# Fitting a nanobody to the ribonuclease VapC

We started with a nanobody that laid all three of its CDR loops against a largely helical surface of its target, the ribonuclease VapC.

Target sequence: MIVDTSFVLDVIDGVEAAAEKEQALESDGVPLVIPSMTLLELYIGVGKVAQTQAERRRAEGVLASYPVADLTPSVARRAGRLLGEQMADGPDGDGPGIGKGDAAIAATALERDEPVLAADRHYEQIPGVTVETYR

Starting nanobody: QVQLQESGGGLVQAGGSLRLSCAASGSTFRILIMGWYRQAPGKQRELVAVILGRMTRYADSVKGRFTISRDNAKNTVYLQMDSLRPEDTAVYYCNAHTFSDVFEEYWGQGTQVTVSS

Predicted structure:
């Protein structure tokens, strides 16, 4: 199970639906894996908002409980192609409807043959991506 | 694309309170950070408060008087402004960061807050 940024934030924030979903998947022996792109997105927010080392350590503590999937050259090539194809087919001026972060997360999920756990289904715009929602 | 719409500004006496709201619409599932900035006439825009989940950051000038909060179900950020002072008079802008194109930043059109003595 590949987790996106919205799920990890909701776990950090103690959102009940996310905590219940996390607990259910762990009880079923389903690994929750953080793609490196999700880490990048989270740490941009930590860099802007956290004012103390204690706040930074709290975010790190939640993240340390999950294995991380690397942004490998293979994932990067797939993500770049997915995004480029969406841009070619998407509406002018509004872009492809997905971003670089979304493409990298989706490519990680596709290479591992795992669904994306997210707050909504927008990843389903990408061919072959399965989404599981929790709220 | 994200659109931000502020509301709740107005005229208030010093020592009073005001609550600003900013509703996000569009691709709101990609919003990570929301916040408030303000700009008084002839001054540079300054950070007032930002929120990421439960983490918050405040400008020193508003700590203890202003509180930022967020309702993720409504995609709305709030600024509760208490103990208002004439120097809080400014246009208040809502701000959001998304991660759909890493570092995309969106701004509302602003809402005027005027604090009379």
């Amino acid at each position: 199970m590949i987790v996106d940024t919205s799920f990890v934030l909701d776990v950090i924030d103690g959102v009940e639906a996310a905590a219940e979903k996390e607990q259910a998947l762990e009880s079923d022996g389903v690994p929750l894996v953080i793609p490196s792109m999700t880490l990048l997105e989270l740490y941009i927010g930590v860099g802007k908002v956290a004012q103390t080392q204690a706040e930074r350590r709290r975010a790190e503590g939640v993240l340390a409980s999950y294995p991380v999937a690397d942004l490998t050259p293979s994932v990067a090539r797939r993500a770049g192609r997915l995004l480029g194809e969406q841009m070619a087919d998407g509406p002018d001026g509004d872009g492809p409807g997905i971003g670089k972060g979304d493409a990298a997360i989706a490519a990680t999920a596709l290479e591992r043959d795992e669904p994306v756990l997210a707050a909504d289904r927008h990843y389903e715009q990408i061919p072959g991506v399965t989404v599981e929602t929790y709220r | 694309q994200v659109q931000l719409q502020e509301s709740g500004g107005g005229l208030v006496q010093a020592g009073g309170s005001l609550r600003l709201s900013c509703a996000a619409s569009g691709s709101t599932f990609r919003i990570l950070i929301m916040g408030w900035y303000r700009q008084a006439p002839g001054k540079q825009r300054e950070l007032v408060a930002v929120i990421l989940g439960r983490m918050t950051r405040y400008a020193d000038s508003v700590k203890g008087r202003f509180t930022i909060s967020r309702d993720n179900a409504k995609n709305t950020v709030y600024l509760q402004m208490d103990s208002l002072r004439p120097e809080d008079t400014a246009v208040y802008y809502c701000n959001a960061h998304t991660f759909s194109d890493v570092f995309e930043e969106y701004w509302g059109q602003g809402t005027q807050v005027t604090v009379s003595s």

Residues are numbered sequentially along each chain, not by an antibody scheme. Every structure we will look at, and every gain or loss in binding, was computed rather than measured.

In the binder's CDR1, Phe29 rested on target Asp120 and His122, Arg30 formed a salt bridge with target Asp102, and Leu32 touched target Leu9. CDR2 gathered Val50, Leu52 and Arg57 around target Val49, while Arg54 reached target Asp13. The binder's Ile33, Tyr37 and His97 surrounded target Lys48. From CDR3, Phe99 and Phe103 leaned on target Ile44.

## CDR3 beside target Ile44

In the first trial, introducing F103V was predicted to improve binding. Binder Phe103 had lain against target Ile44, whereas the smaller valine made no lasting contact. Elsewhere, binder Ser100 gained a hydrogen bond to target Asp102 and binder Met55 settled on target Val49, although binder Phe29 left target Asp120. Removing the ring may have let the loops seat better. This design became the baseline, the best so far, on which the next trials were built.

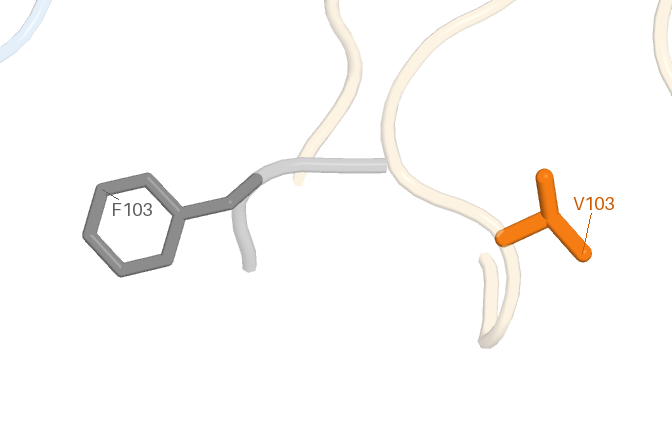
F103V, with the old binder overlaid on the new pose, the old side chain gray and the new one orange; target residues, blue in close-ups, are too distant to appear here. Here and below, any dashes link polar atoms that lie close in one sampled model; the text follows the consensus of the predictions, so the two can differ.

## CDR1, CDR2 and the target helices

The R30N form was predicted to perform far worse than the baseline. There, binder Arg30 formed salt bridges with target Glu41 and Asp102 and a hydrogen bond with target Tyr123. With asparagine, the binder could not be placed reliably. A short, neutral amide presumably could neither span this acidic patch nor complement its charge.

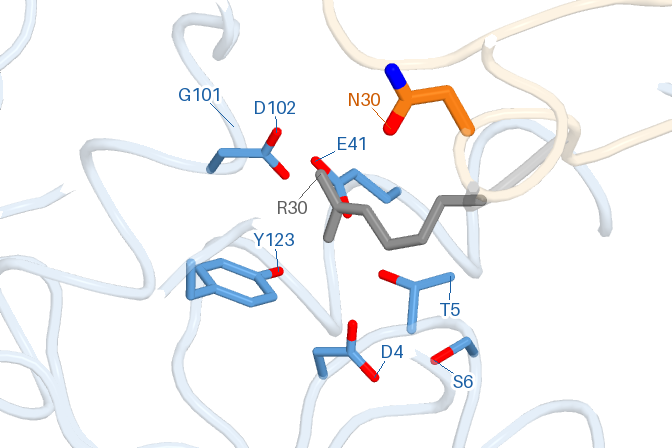
R30N, shown with target residues including Glu41, Asp102 and Tyr123.

In the T56L variant, predicted recognition of the target was poorer. Threonine and leucine alike only grazed target Val49, Gln51 and Glu55. Some packing appeared elsewhere, including binder Met55 on target Val46, but binder Ser100 lost its hydrogen bond to target Asp102. The cost may therefore have been indirect.

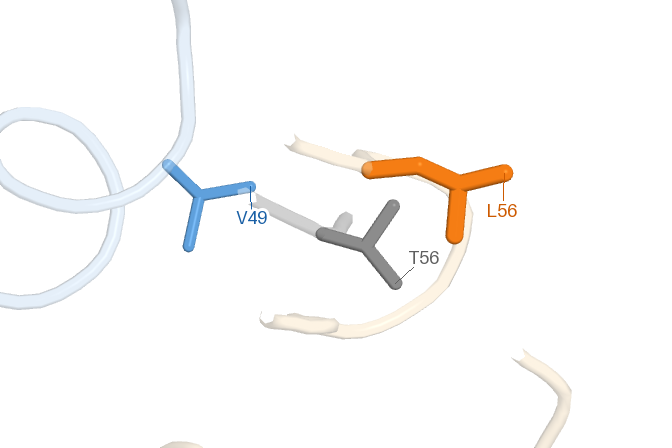
T56L beside target Val49.

Relative to the baseline, R54Y with M55V made the modelled interaction much weaker. Binder Arg54 had hydrogen-bonded with target Asp13, and binder Met55 had stretched across target Val49, Ala50 and Glu55. The variant had no convincing binding position. Losing a positive charge near an aspartate could have mattered, as could shortening the methionine, but this trial did not separate them.

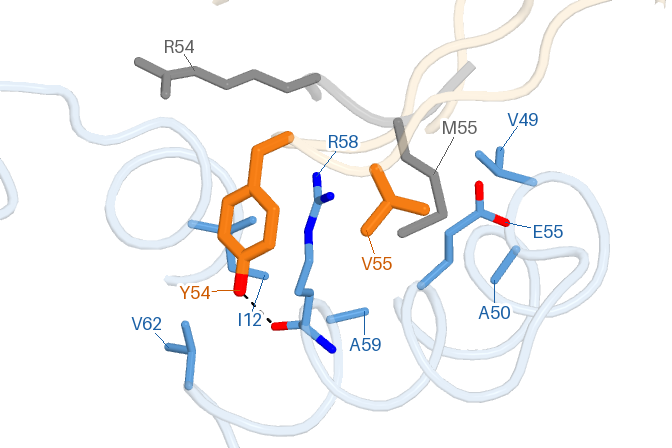
R54Y and M55V, with target residues including Ile12, Val49, Ala50 and Glu55.

L32W was expected to disfavor complex formation strongly. In the baseline, binder Leu32 sat against target Thr5; with tryptophan, no dependable arrangement emerged. The large, rigid indole was probably too bulky for the space beside the target's helices.

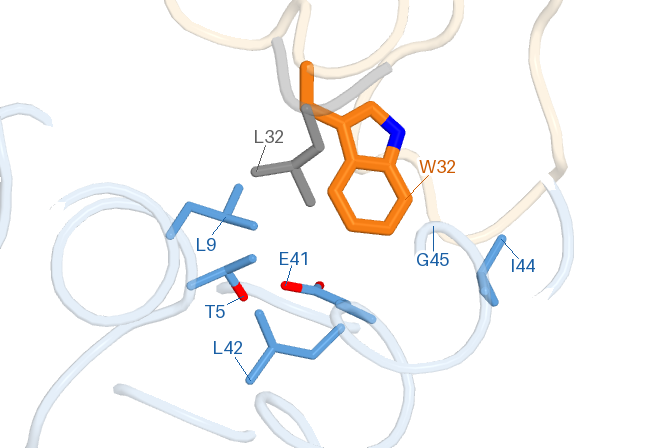
L32W among target Thr5, Leu9, Glu41, Leu42, Ile44 and Gly45.

Introduced together, L32Y and R57K severely impaired predicted binding. Besides the leucine on target Thr5, they replaced binder Arg57, which hydrogen-bonded to the backbone of target Lys48 and lay along Val49 and Gln51. The binder's placement became uncertain. Tyrosine added bulk, while lysine kept the charge without arginine's flat guanidinium group, and either could have been responsible.

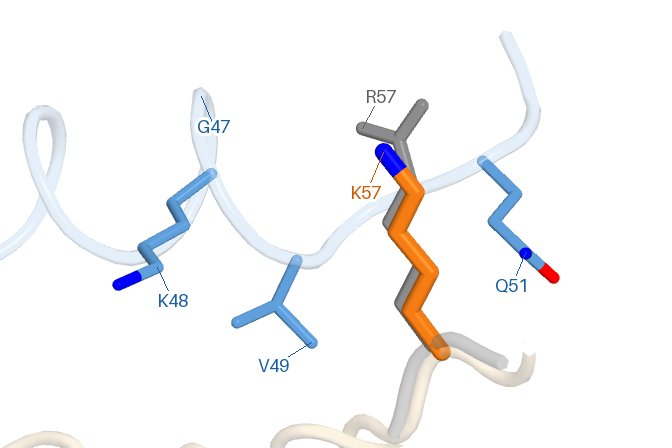
R57K near target Gly47, Lys48, Val49 and Gln51.

Against the target, the L52N form was computed to perform much worse than the baseline. Binder Leu52 had nestled among target Leu9, Gly45, Val46 and Val49, and the variant gave no trustworthy complex. Asparagine is near leucine in size, so polarity was the likelier problem: burying an amide costs hydrogen bonds to water that a nonpolar patch can hardly repay.

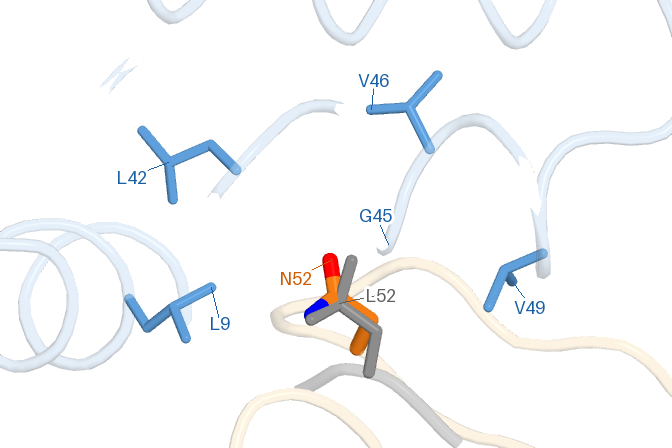
L52N facing target Leu9, Leu42, Gly45, Val46 and Val49.

In the variant carrying R30K and R54K, modelled recognition was poorer. Binder Lys30 kept none of the arginine's links to target Glu41, Asp102 and Tyr123, and binder Lys54 merely brushed target Ile12 and Asp13. The binder shifted, its Leu32 moving from target Thr5 to Ile44 and Gly45. Both charges were preserved, which suggested that arginine's reach or hydrogen-bonding geometry mattered at one or both sites.

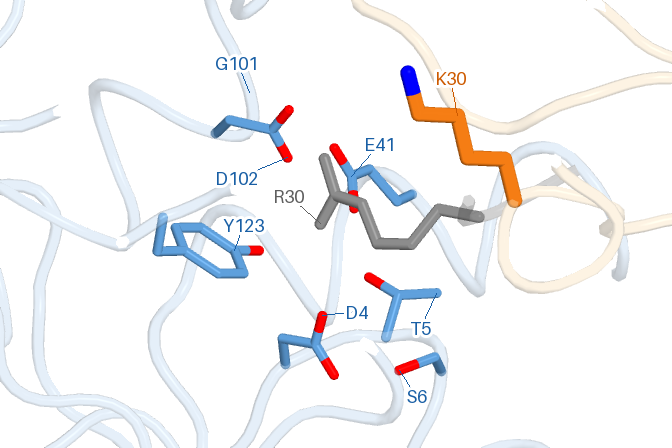
R30K, with target residues including Glu41, Asp102 and Tyr123.

Compared with the baseline, T56N made the predicted interaction weaker. Binder Thr56 had skimmed target Val49, Gln51 and Glu55, and asparagine skimmed only Val49 and Gln51. Such faint contacts explained little. Since leucine had also fared worse, threonine's branching close to the backbone may have helped to shape CDR2.

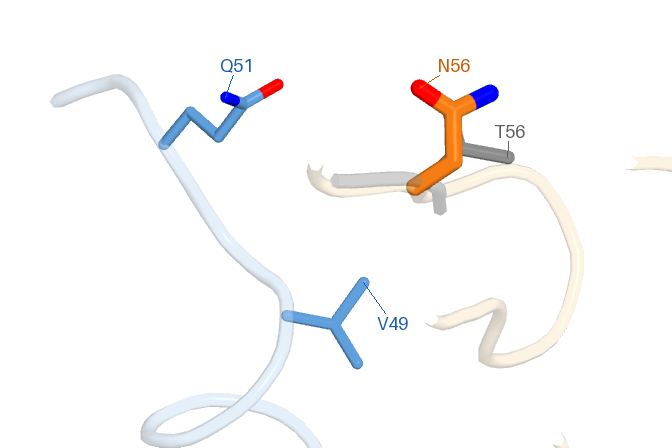
T56N beside target Val49 and Gln51.

## Around target Asp102, Gln51 and His122

S100A was predicted to disfavor complex formation heavily. Alanine retained the backbone hydrogen bond to target Gly99 but, lacking serine's hydroxyl, lost the bond to target Asp102. Binder Phe29 also left target His122. New contacts from binder His97 to target Lys48 and from binder Asp101 to target Lys100 did not compensate. Depriving the target's aspartate of a polar partner was a plausible cause.

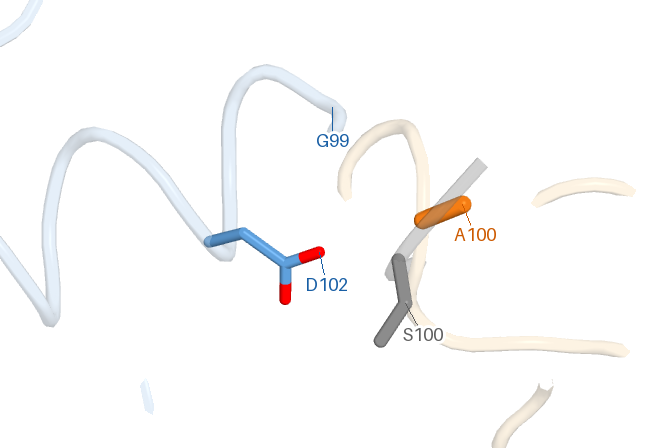
S100A next to target Gly99 and Asp102.

When introduced into the baseline, R57W greatly impaired computed binding. Binder Arg57 had combined a hydrogen bond to the backbone of target Lys48 with packing along Val49 and Gln51. With tryptophan, no clear binding mode was found. A rigid ring probably could not follow the path of the long, flexible arginine.

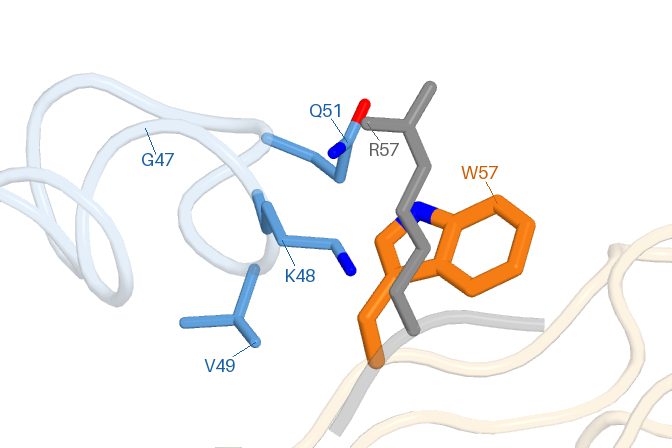
R57W with target Gly47, Lys48, Val49 and Gln51.

The Y58T form was predicted to perform worse than the baseline. Both side chains scarcely reached target Gln51, so local contacts offered no explanation. Farther away, binder Phe99 moved from target Ile44 to Thr5, and binder Phe29 and Leu32 lost their hold on target His122 and Thr5, respectively. The tyrosine may have supported the nanobody's own structure.

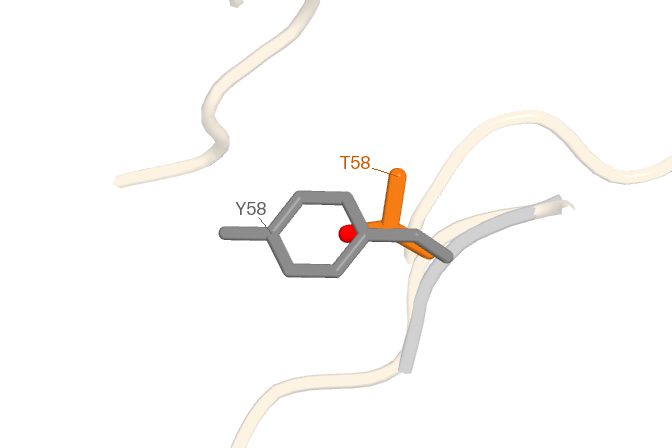
Y58T, with no target residue near enough to be drawn.

With S100A and E104D together, predicted recognition was poorer. Binder Ala100 lacked serine's hydrogen bonds to target Gly99 and Asp102, and the shorter Asp104 lost a glancing contact with target Lys100. Binder Phe29 moved from target His122 to Gly97 and Ile98. The setback was smaller than with S100A alone, though the contacts did not establish why.

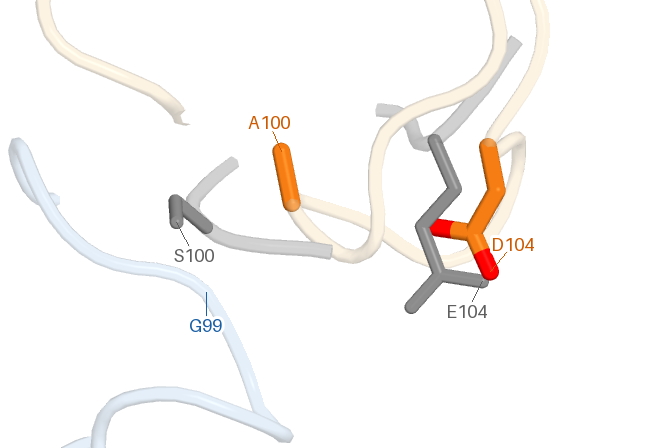
S100A and E104D with target Gly99, the old binder overlaid on the new pose.

Relative to the baseline, F29G weakened the modelled interaction. Binder Phe29 had rested on target His122, and glycine had no stable contact. The binder shifted, losing backbone hydrogen bonds from its Arg54 to target Asp13 and from its Ser100 to target Gly99. The ring may have steadied this pose, or glycine may have loosened CDR1.

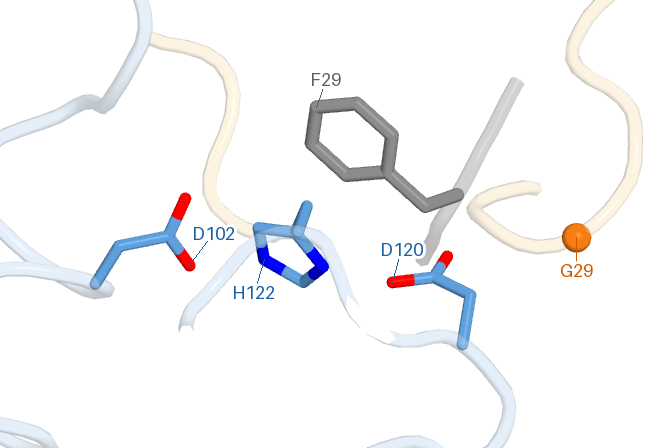
F29G near target Asp102, Asp120 and His122.

## CDR3 around target Glu41

F99Y with S100G, made on a baseline that still carried only F103V, was expected to favor complex formation. Where binder Phe99 had touched target Glu41 and Ile44, tyrosine lay against Thr5, Ser6, Leu9 and Glu41. Binder Gly100 replaced serine's bonds with hydrogen bonds from its own backbone to target Glu41 and the backbone of target Gly101 and Asp102.

The pose shifted, bringing binder Leu32 onto target Gly45 while parting binder Phe29 from target His122 and binder Leu52 from target Leu9. Glycine, like alanine, lacks a hydroxyl, but its small size and flexibility may have allowed a closer backbone fit. Neither substitution was tried alone, so the credit belonged to the pair, and both entered the baseline.

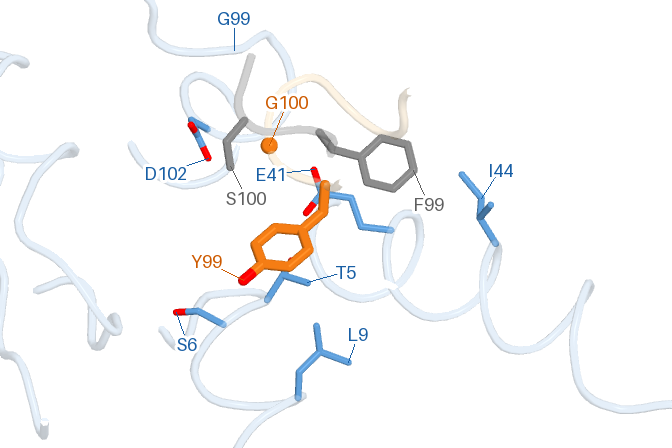
F99Y and S100G among target Thr5, Ser6, Leu9, Glu41, Ile44, Gly99 and Asp102.

Added to this new baseline, V102I improved predicted binding. Binder Val102 had only lightly touched its surroundings, including target Met37, Leu40 and Lys100, whereas isoleucine packed against Met37 and Lys100. The extra carbon probably closed a small gap while preserving valine's branched shape. This substitution was kept too.

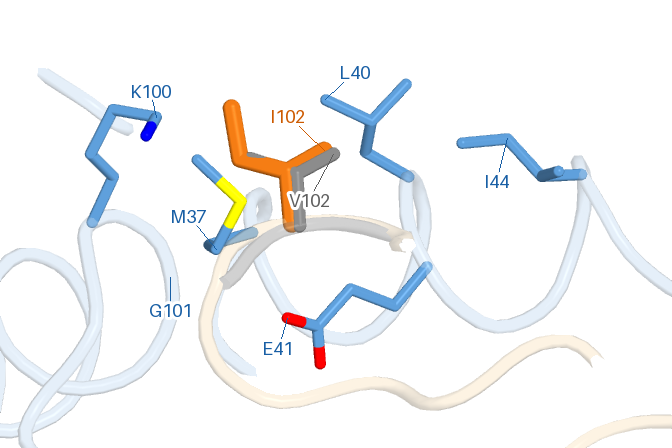
V102I among target Met37, Leu40, Glu41, Ile44, Lys100 and Gly101.

## The interface as a whole

The best design combined F99Y, S100G, V102I and F103V, all in CDR3. It was predicted to bind far better than the starting nanobody, with moderate confidence in the modelled interface.

Final nanobody: QVQLQESGGGLVQAGGSLRLSCAASGSTFRILIMGWYRQAPGKQRELVAVILGRMTRYADSVKGRFTISRDNAKNTVYLQMDSLRPEDTAVYYCNAHTYGDIVEEYWGQGTQVTVSS

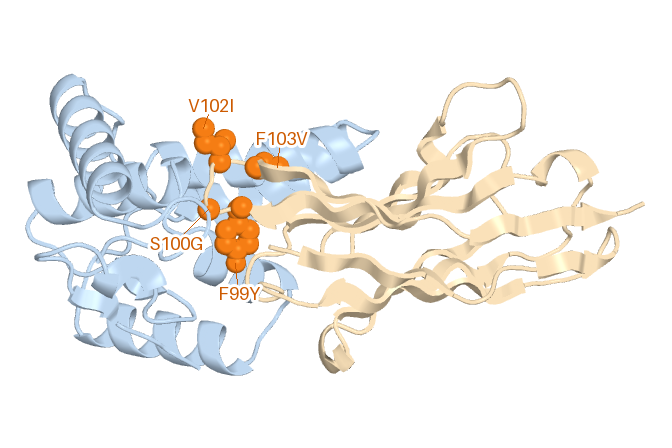
The whole final complex, with the target pale blue, the binder pale orange and the side chains that differ from the start as orange spheres.

So what did this target want from a binder? In CDR3, the predictions favored Tyr99 against target Thr5, Ser6 and Leu9, paired with Gly100, whose backbone bonded to target Glu41, Gly101 and Asp102. Binder Asp101 formed a salt bridge with target Lys100. Branched aliphatic side chains followed: Ile102 on target Met37, and Val103, which in the final complex reached target Glu41 and Ile44.

Elsewhere, the predictions favored keeping binder Arg30 opposite target Asp102, binder Arg57 along target Lys48, Val49 and Gln51, and binder Leu32 and Leu52 on the nonpolar surface around target Gly45. Target Lys48 also had hydrogen-bond partners in binder Tyr37, Asn95 and His97, although those positions were never varied.

The predictions argued against tryptophan at binder positions 32 and 57, asparagine at 30 and 52, and alanine at 100. They also discouraged stripping the ring from Phe29 or making the tested replacements at Thr56 and Tyr58, even though these last two hardly touched the target.